# Fitting a nanobody to VPS35 homolog B

How can one binder cover oily side chains while also satisfying the charged and polar groups around them? That is the problem posed by this largely helical site on VPS35 homolog B from Pentapetalae, where leucine, valine and phenylalanine lie among arginine, lysine, glutamine and glutamate.

Target sequence, possibly one domain of the protein: MVVASNADLGSKPPSSALSVRFQTVETLSNISAPELALQLFLQCAEAANDCDLEPVAYVFFTQAFILYEEEISDSRAQITAIHLIIETLQRMHVFGVENRDTLTHKATRYSAKLLKKPDQ

Starting nanobody: QVQLQESGGGLVQAGGSLRLSCAASGRTFGGDLIGWFRQAPGTEREFVAAIEWSNGDEYYADSVKGRFTISIDKAKNTVYLQMNSLKPEDTAVYYCAAIAGNEYGRFQNYWGQGTQVTVSS

Predicted structure:
Amino acid sequence: MVVASNADLGSKPPSSALSVRFQTVETLSNISAPELALQLFLQCAEAANDCDLEPVAYVFFTQAFILYEEEISDSRAQITAIHLIIETLQRMHVFGVENRDTLTHKATRYSAKLLKKPDQ
Amino acid sequence: QVQLQESGGGLVQAGGSLRLSCAASGRTFGGDLIGWFRQAPGTEREFVAAIEWSNGDEYYADSVKGRFTISIDKAKNTVYLQMNSLKPEDTAVYYCAAIAGNEYGRFQNYWGQGTQVTVSS
Repeated sequence: MVVASNADLGSKPPSSALSVRFQTVETLSNISAPELALQLFLQCAEAANDCDLEPVAYVFFTQAFILYEEEISDSRAQITAIHLIIETLQRMHVFGVENRDTLTHKATRYSAKLLKKPDQ
Repeated sequence: QVQLQESGGGLVQAGGSLRLSCAASGRTFGGDLIGWFRQAPGTEREFVAAIEWSNGDEYYADSVKGRFTISIDKAKNTVYLQMNSLKPEDTAVYYCAAIAGNEYGRFQNYWGQGTQVTVSS
């Protein structure tokens, strides 16, 4: 018996993760406050990351960016949201290089815009 | 905005086969998850099978692996569940379900009304 082989045998069955994914979206679609919905989508992305479910983690993480772009306009709320996005991404390990680079560049660009630094 | 309509249920003898269809109207299923759940009376709804629309990755509950096959026809915007070697314990209402972005991009669940499958011994 090899310990690494036990992890490779799908110790986290896809059916439970898929049921949680559907239930999560049911709950989150009813939240009207975009700052709360963003926070919860990030928590769901991190949960998917802990289960090594990269496609699920990616789509939940991008939901946070959609909420940021479309529904959060107050600058103080935007600063809070970008900090949370960056901190969450730093805790996650599931993303391959291409996806991680995409999310990181987007977060960096938004963070730079909020700081309103001298003309660049 | 997506509406899901199941068809293909019915009564079948144990060992038999059925093919369920789930036709979607409205937006196409680009990039989303779609699949099947089932619920027998007095039980919680349980996952059966799902497919990622974008890459075709298939997922099955352990109880149906090797007997059921999920597939898509993108041109018809339809998902199929081929159910072979049916057993009485497969008796349930089968629901088509999808996760898709609404008109603003936020995820939402879409559910069909269900189709009855009854497997007699």

All structures and effects on binding described here come from computational prediction, not from laboratory measurement. Residues are numbered sequentially along each chain, without an antibody numbering scheme, and CDR1 to CDR3 are the nanobody's variable loops. Each mutant is built on and compared with the running best, initially the starting nanobody.

## 1. p.Glu52Phe

Q: Binder Glu52, in CDR2, forms a salt bridge with target Arg21. What happens with phenylalanine in its place?

A: The mutant ranks far lower and is dropped. No reliable pose emerges, plausibly because a neutral ring cannot supply the charge that pairs with the arginine.

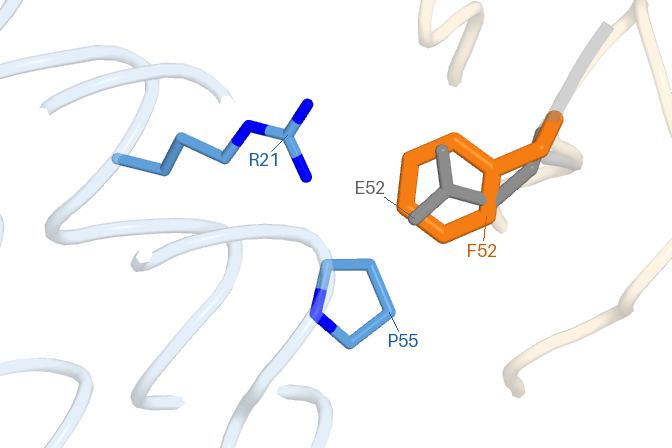
p.Glu52Phe laid onto the earlier design's pose, with the old side chain gray, the new one orange, and target Arg21 and Pro55 blue. Throughout, dashed lines are the polar contacts of just the one model drawn; a bond that most other predictions lack is treated as absent in the text.

## 2. p.Tyr59Ser

Q: The binder's CDR2 rests Tyr59 against target Leu18. How does the smaller serine fare?

A: Predicted binding is reduced, so the starting design stays. The mutant's placement is uncertain, and the contacts cannot tell us whether removing the ring or introducing serine is responsible.

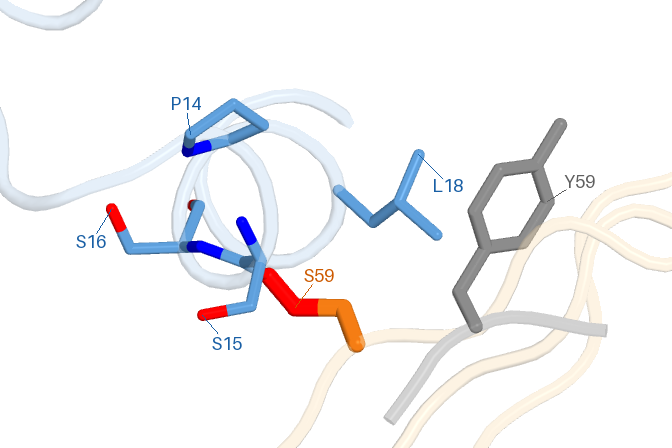
p.Tyr59Ser with target Pro14, Ser15, Ser16 and Leu18.

## 3. p.Ile99Val

Q: Binder Ile99, in CDR3, nestles against target Arg21, Phe22 and Val25. Does valine, one carbon smaller, make a difference?

A: The mutation is expected to reduce affinity sharply and is not kept. The complex cannot be modelled with confidence. Isoleucine's extra carbon may be needed to fill the space between these target residues.

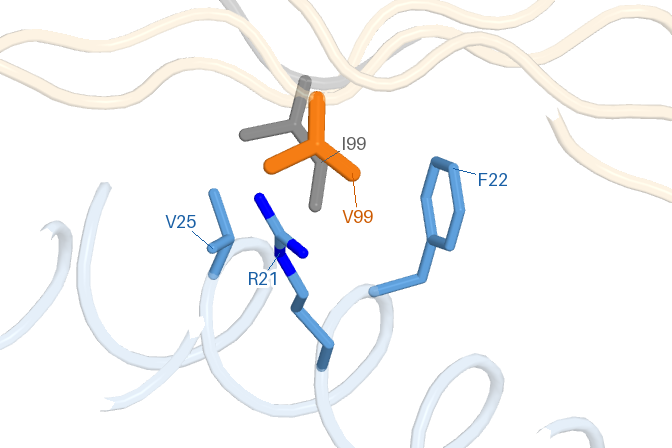
p.Ile99Val laid onto the earlier design's pose, beside target Arg21, Phe22 and Val25.

## 4. p.Phe107His

Q: In CDR3, binder Phe107 contacts target Val25, Phe41, Val59, Phe60 and Gln63, and its backbone hydrogen-bonds to that glutamine. What does histidine do here?

A: This mutant is predicted to bind far worse and is set aside. It has no dependable pose. Histidine's ring is polar and probably pays a price for leaving water to enter this mostly hydrophobic patch.

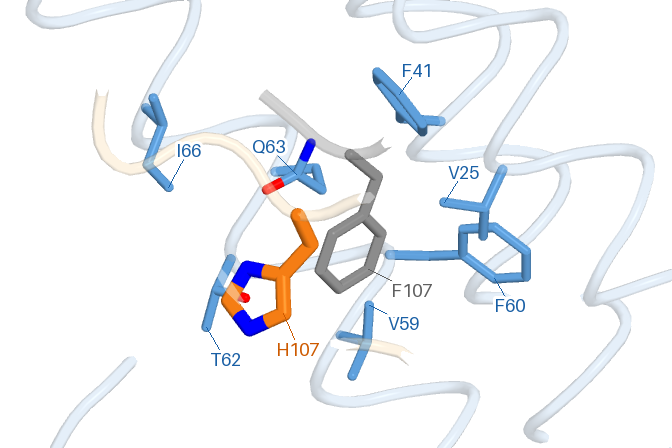
p.Phe107His among target residues including Val25, Phe41, Val59, Phe60 and Gln63.

## 5. p.Tyr104Lys

Q: Tyr104 of the binder's CDR3 only grazes target Ile66 and Glu70. What follows from a change to lysine?

A: Predicted binding is improved, and this mutant becomes the running best. Lys104 lies against target Glu70, while binder Arg106 gains contact with target Leu67. A positive charge near the glutamate likely helps, although no salt bridge is modelled.

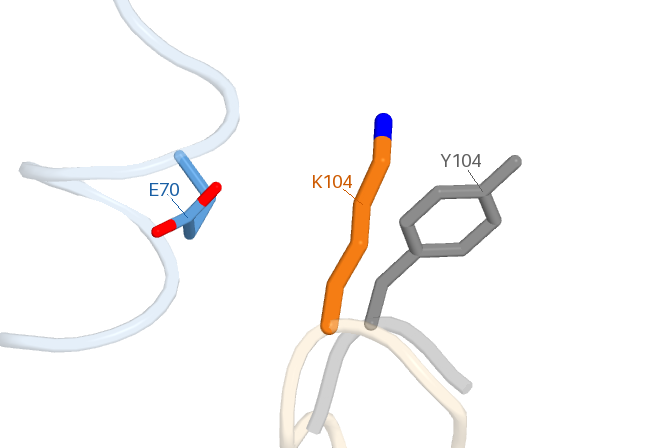
p.Tyr104Lys beside target Glu70.

## 6. p.Glu58Gln

Q: Binder Glu58, in CDR2, hydrogen-bonds through its backbone to target Lys12. How does neutral glutamine compare?

A: Predicted binding is essentially unchanged, and the running best keeps its glutamate. Gln58 makes the same backbone bond, which presumably depends little on the side chain's charge.

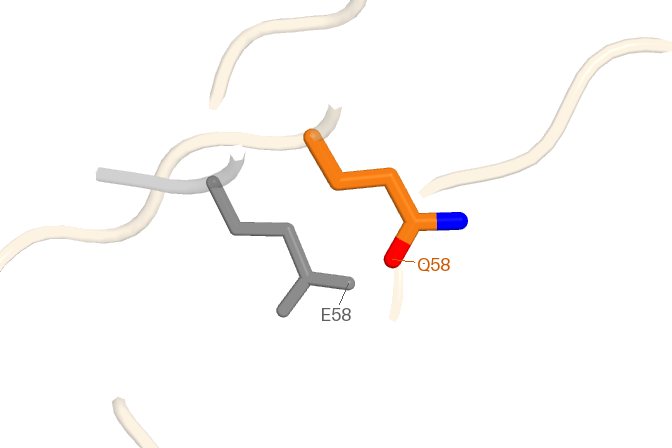
p.Glu58Gln, with no target residue near enough to be drawn.

## 7. p.Tyr59Gly

Q: In the running best, CDR2 residue Tyr59 touches target Lys12, Pro13 and Leu18. What if glycine removes the side chain altogether?

A: The mutant ranks higher, and Gly59 is carried forward with Lys104. The glycine just brushes target Ser15 and Leu18. Binder Phe47 trades contact with target Leu18 for Ser19, and binder Ala50 now meets that leucine. Serine ranks lower here, albeit in the starting background, so small size alone is an unlikely explanation. Glycine's backbone freedom may let the neighbouring residues resettle.

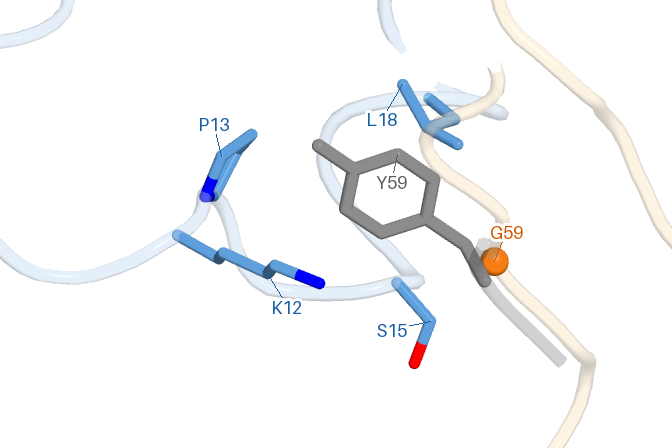
p.Tyr59Gly with target Lys12, Pro13, Ser15 and Leu18.

## 8. p.Gln108Trp

Q: Binder Gln108, in CDR3, makes only glancing contact with target Val25 and Ser29. What is the effect of tryptophan?

A: Predicted binding is greatly reduced, so glutamine stays. No trustworthy pose is available to explain why, though the bulky ring might disturb the adjoining loop residues.

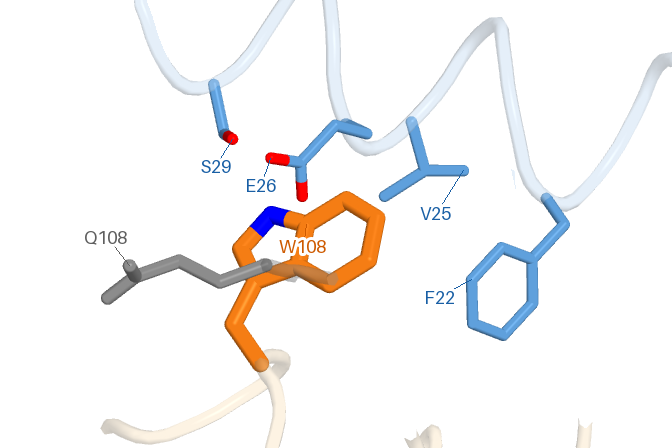
p.Gln108Trp near target Phe22, Val25, Glu26 and Ser29.

## 9. p.Arg106Gly

Q: From CDR3, binder Arg106 forms a salt bridge with target Glu71, leans on target Leu67 and hydrogen-bonds to the target backbone at Leu28 and Ile31. How does glycine perform?

A: It ranks far lower, leaving the running best as it is. The binding arrangement becomes uncertain, probably because glycine offers neither the reach nor the charge behind those interactions.

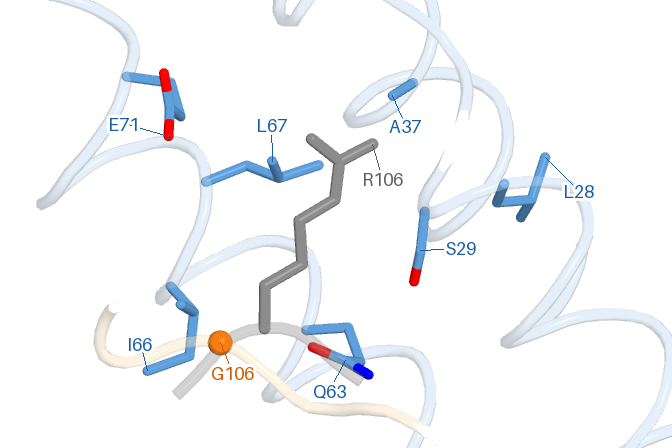
p.Arg106Gly with target residues including Leu28, Ile66, Leu67 and Glu71.

## 10. p.Asp32Trp

Q: Asp32, in the binder's CDR1, has no consistent contact with the target. What does tryptophan change?

A: The mutant ranks about level with the running best and is not adopted. Trp32 does reach target Arg21, Val56, Val59 and Phe60. Why this brings no predicted benefit is unclear, but added contact alone evidently need not improve a design.

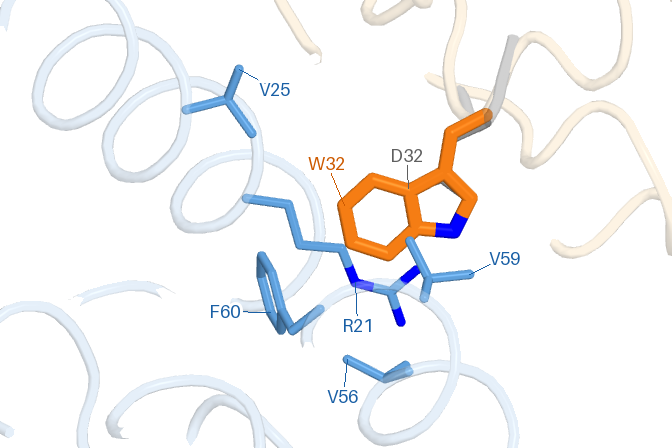
p.Asp32Trp with target Arg21, Val25, Val56, Val59 and Phe60.

## 11. p.Gly35Leu

Q: Binder Gly35, in CDR1, lies just within reach of target Phe22. What comes of placing leucine there?

A: The mutation is expected to reduce affinity severely, and glycine is retained. The prediction settles on no clear pose. There may simply be no room for leucine among the binder residues surrounding that target ring.

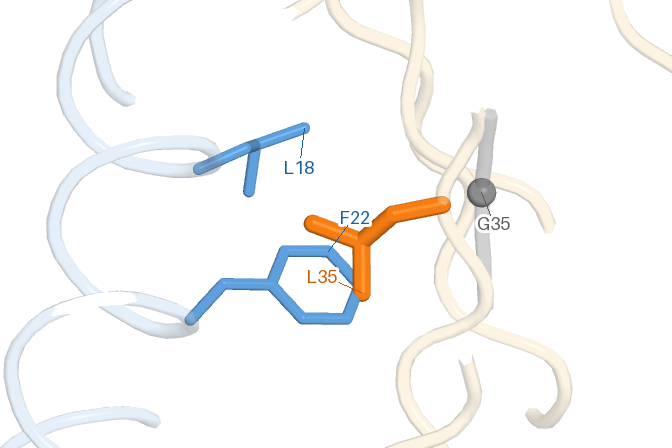
p.Gly35Leu laid onto the earlier design's pose, beside target Leu18 and Phe22.

## 12. p.Arg106Ala

Q: Binder Arg106 links CDR3 to target Glu71, Leu67 and the backbone of Leu28 and Ile31. How does alanine serve?

A: The mutant is predicted to bind much worse, so arginine remains. Its position on the target is unresolved. Alanine is less flexible than glycine yet also suffers, suggesting that the missing arginine side chain matters more than a loosened loop.

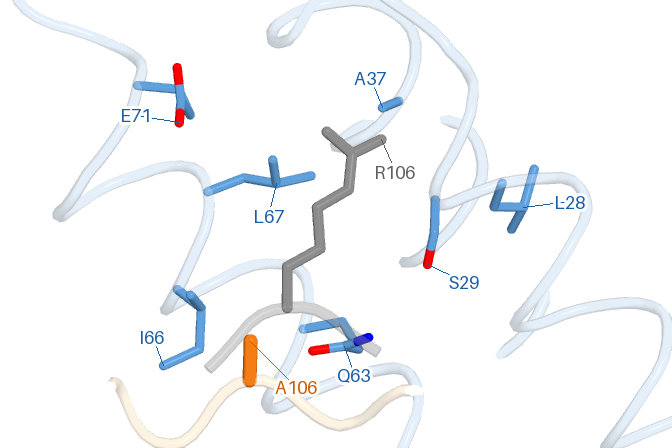
p.Arg106Ala with target residues including Leu28, Gln63, Leu67 and Glu71.

## 13. p.Gln108Ile

Q: Binder Gln108 skims target Val25 and Ser29. What happens when this CDR3 position takes the branched, nonpolar isoleucine?

A: The design ranks far lower and is discarded. Ile108 makes no steady target contact. Binder Arg106 loses its bonds to the target backbone, and binder Ile99 parts from target Arg21. Meanwhile, binder Ala50 meets target Phe22, and Arg106 gains contact with target Ile66 and a salt bridge to target Glu70. The harm may be indirect, arising from a shift in how CDR3 sits.

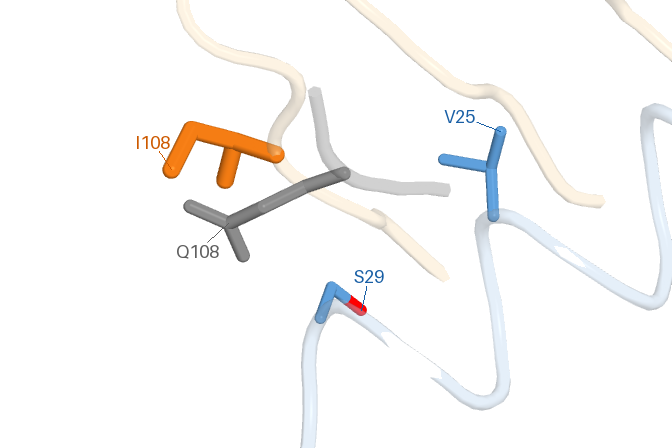
p.Gln108Ile near target Val25 and Ser29.

## 14. p.Phe107Leu

Q: In the running best, CDR3 residue Phe107 presses against target Val25, Val59 and Gln63, with a backbone hydrogen bond to the last. How does leucine compare?

A: The mutation is expected to enhance affinity and joins the running best. Leu107 keeps those interactions and adds target Phe60. Binder Arg106 gains target Ile66 but loses its bonds to the target backbone, and binder Lys104 no longer rests on target Glu70. Together with the histidine result, this suggests that nonpolar fit counts for more here than an aromatic ring.

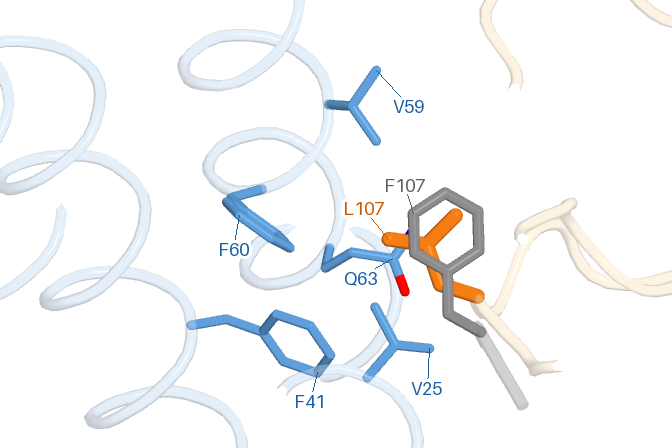
p.Phe107Leu among target Val25, Phe41, Val59, Phe60 and Gln63.

## 15. p.Gln108Trp

Q: With Leu107 beside it in CDR3, binder Gln108 only brushes target Val25. How does tryptophan fare in this setting?

A: Predicted binding is again greatly reduced, and the running best stands. Trp108 also makes only marginal contact with that valine, so the contacts do not explain the drop.

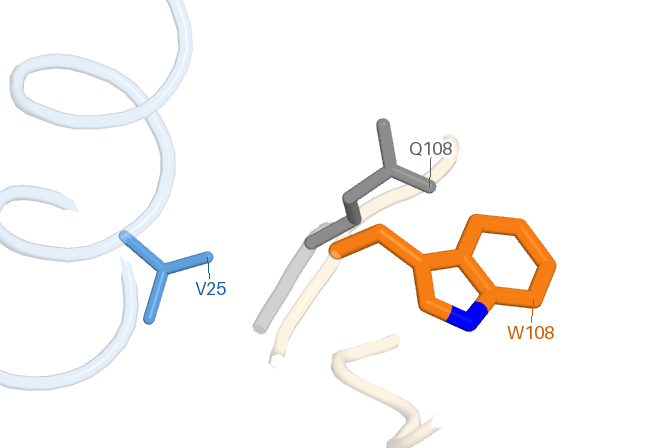
p.Gln108Trp beside target Val25.

## What the predictions favor

The overall best design carries p.Tyr59Gly, p.Tyr104Lys and p.Phe107Leu. It ranks far higher than the start, and its interface is confidently predicted.

Final nanobody: QVQLQESGGGLVQAGGSLRLSCAASGRTFGGDLIGWFRQAPGTEREFVAAIEWSNGDEGYADSVKGRFTISIDKAKNTVYLQMNSLKPEDTAVYYCAAIAGNEKGRLQNYWGQGTQVTVSS

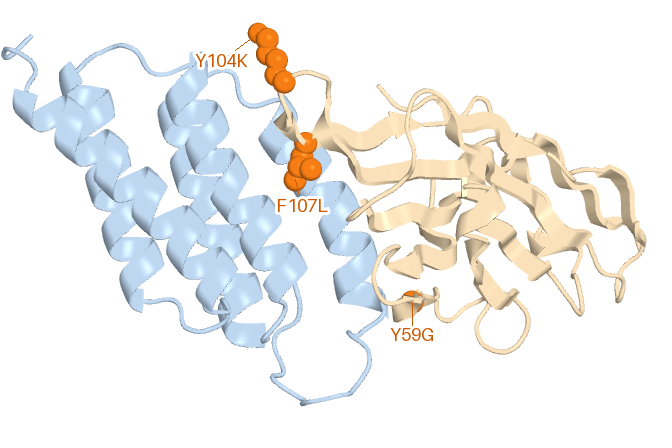
The whole final complex, with the target pale blue, the binder pale orange and side chains that differ from the start as orange spheres.

The predictions favor a hydrophobic center flanked by charge pairs. Binder position 99 prefers isoleucine against target Phe22 and Val25, and position 107 prefers leucine against target Val25, Val59 and Phe60. Around these, acidic binder Glu52 pairs with target Arg21, and long, basic binder Arg106 with target Glu71. Binder Leu33, Phe37 and Ala97 also cover target Phe22, while binder Gly105 and Asn109 add hydrogen bonds, though no mutant tests these five.

Elsewhere on the binder, the predictions favor glycine at 59, lysine at 104 and the original glutamine at 108, despite their sparse final contacts. They argue against removing either salt bridge, shortening Ile99, or introducing leucine at 35, serine at 59, histidine at 107, or tryptophan or isoleucine at 108.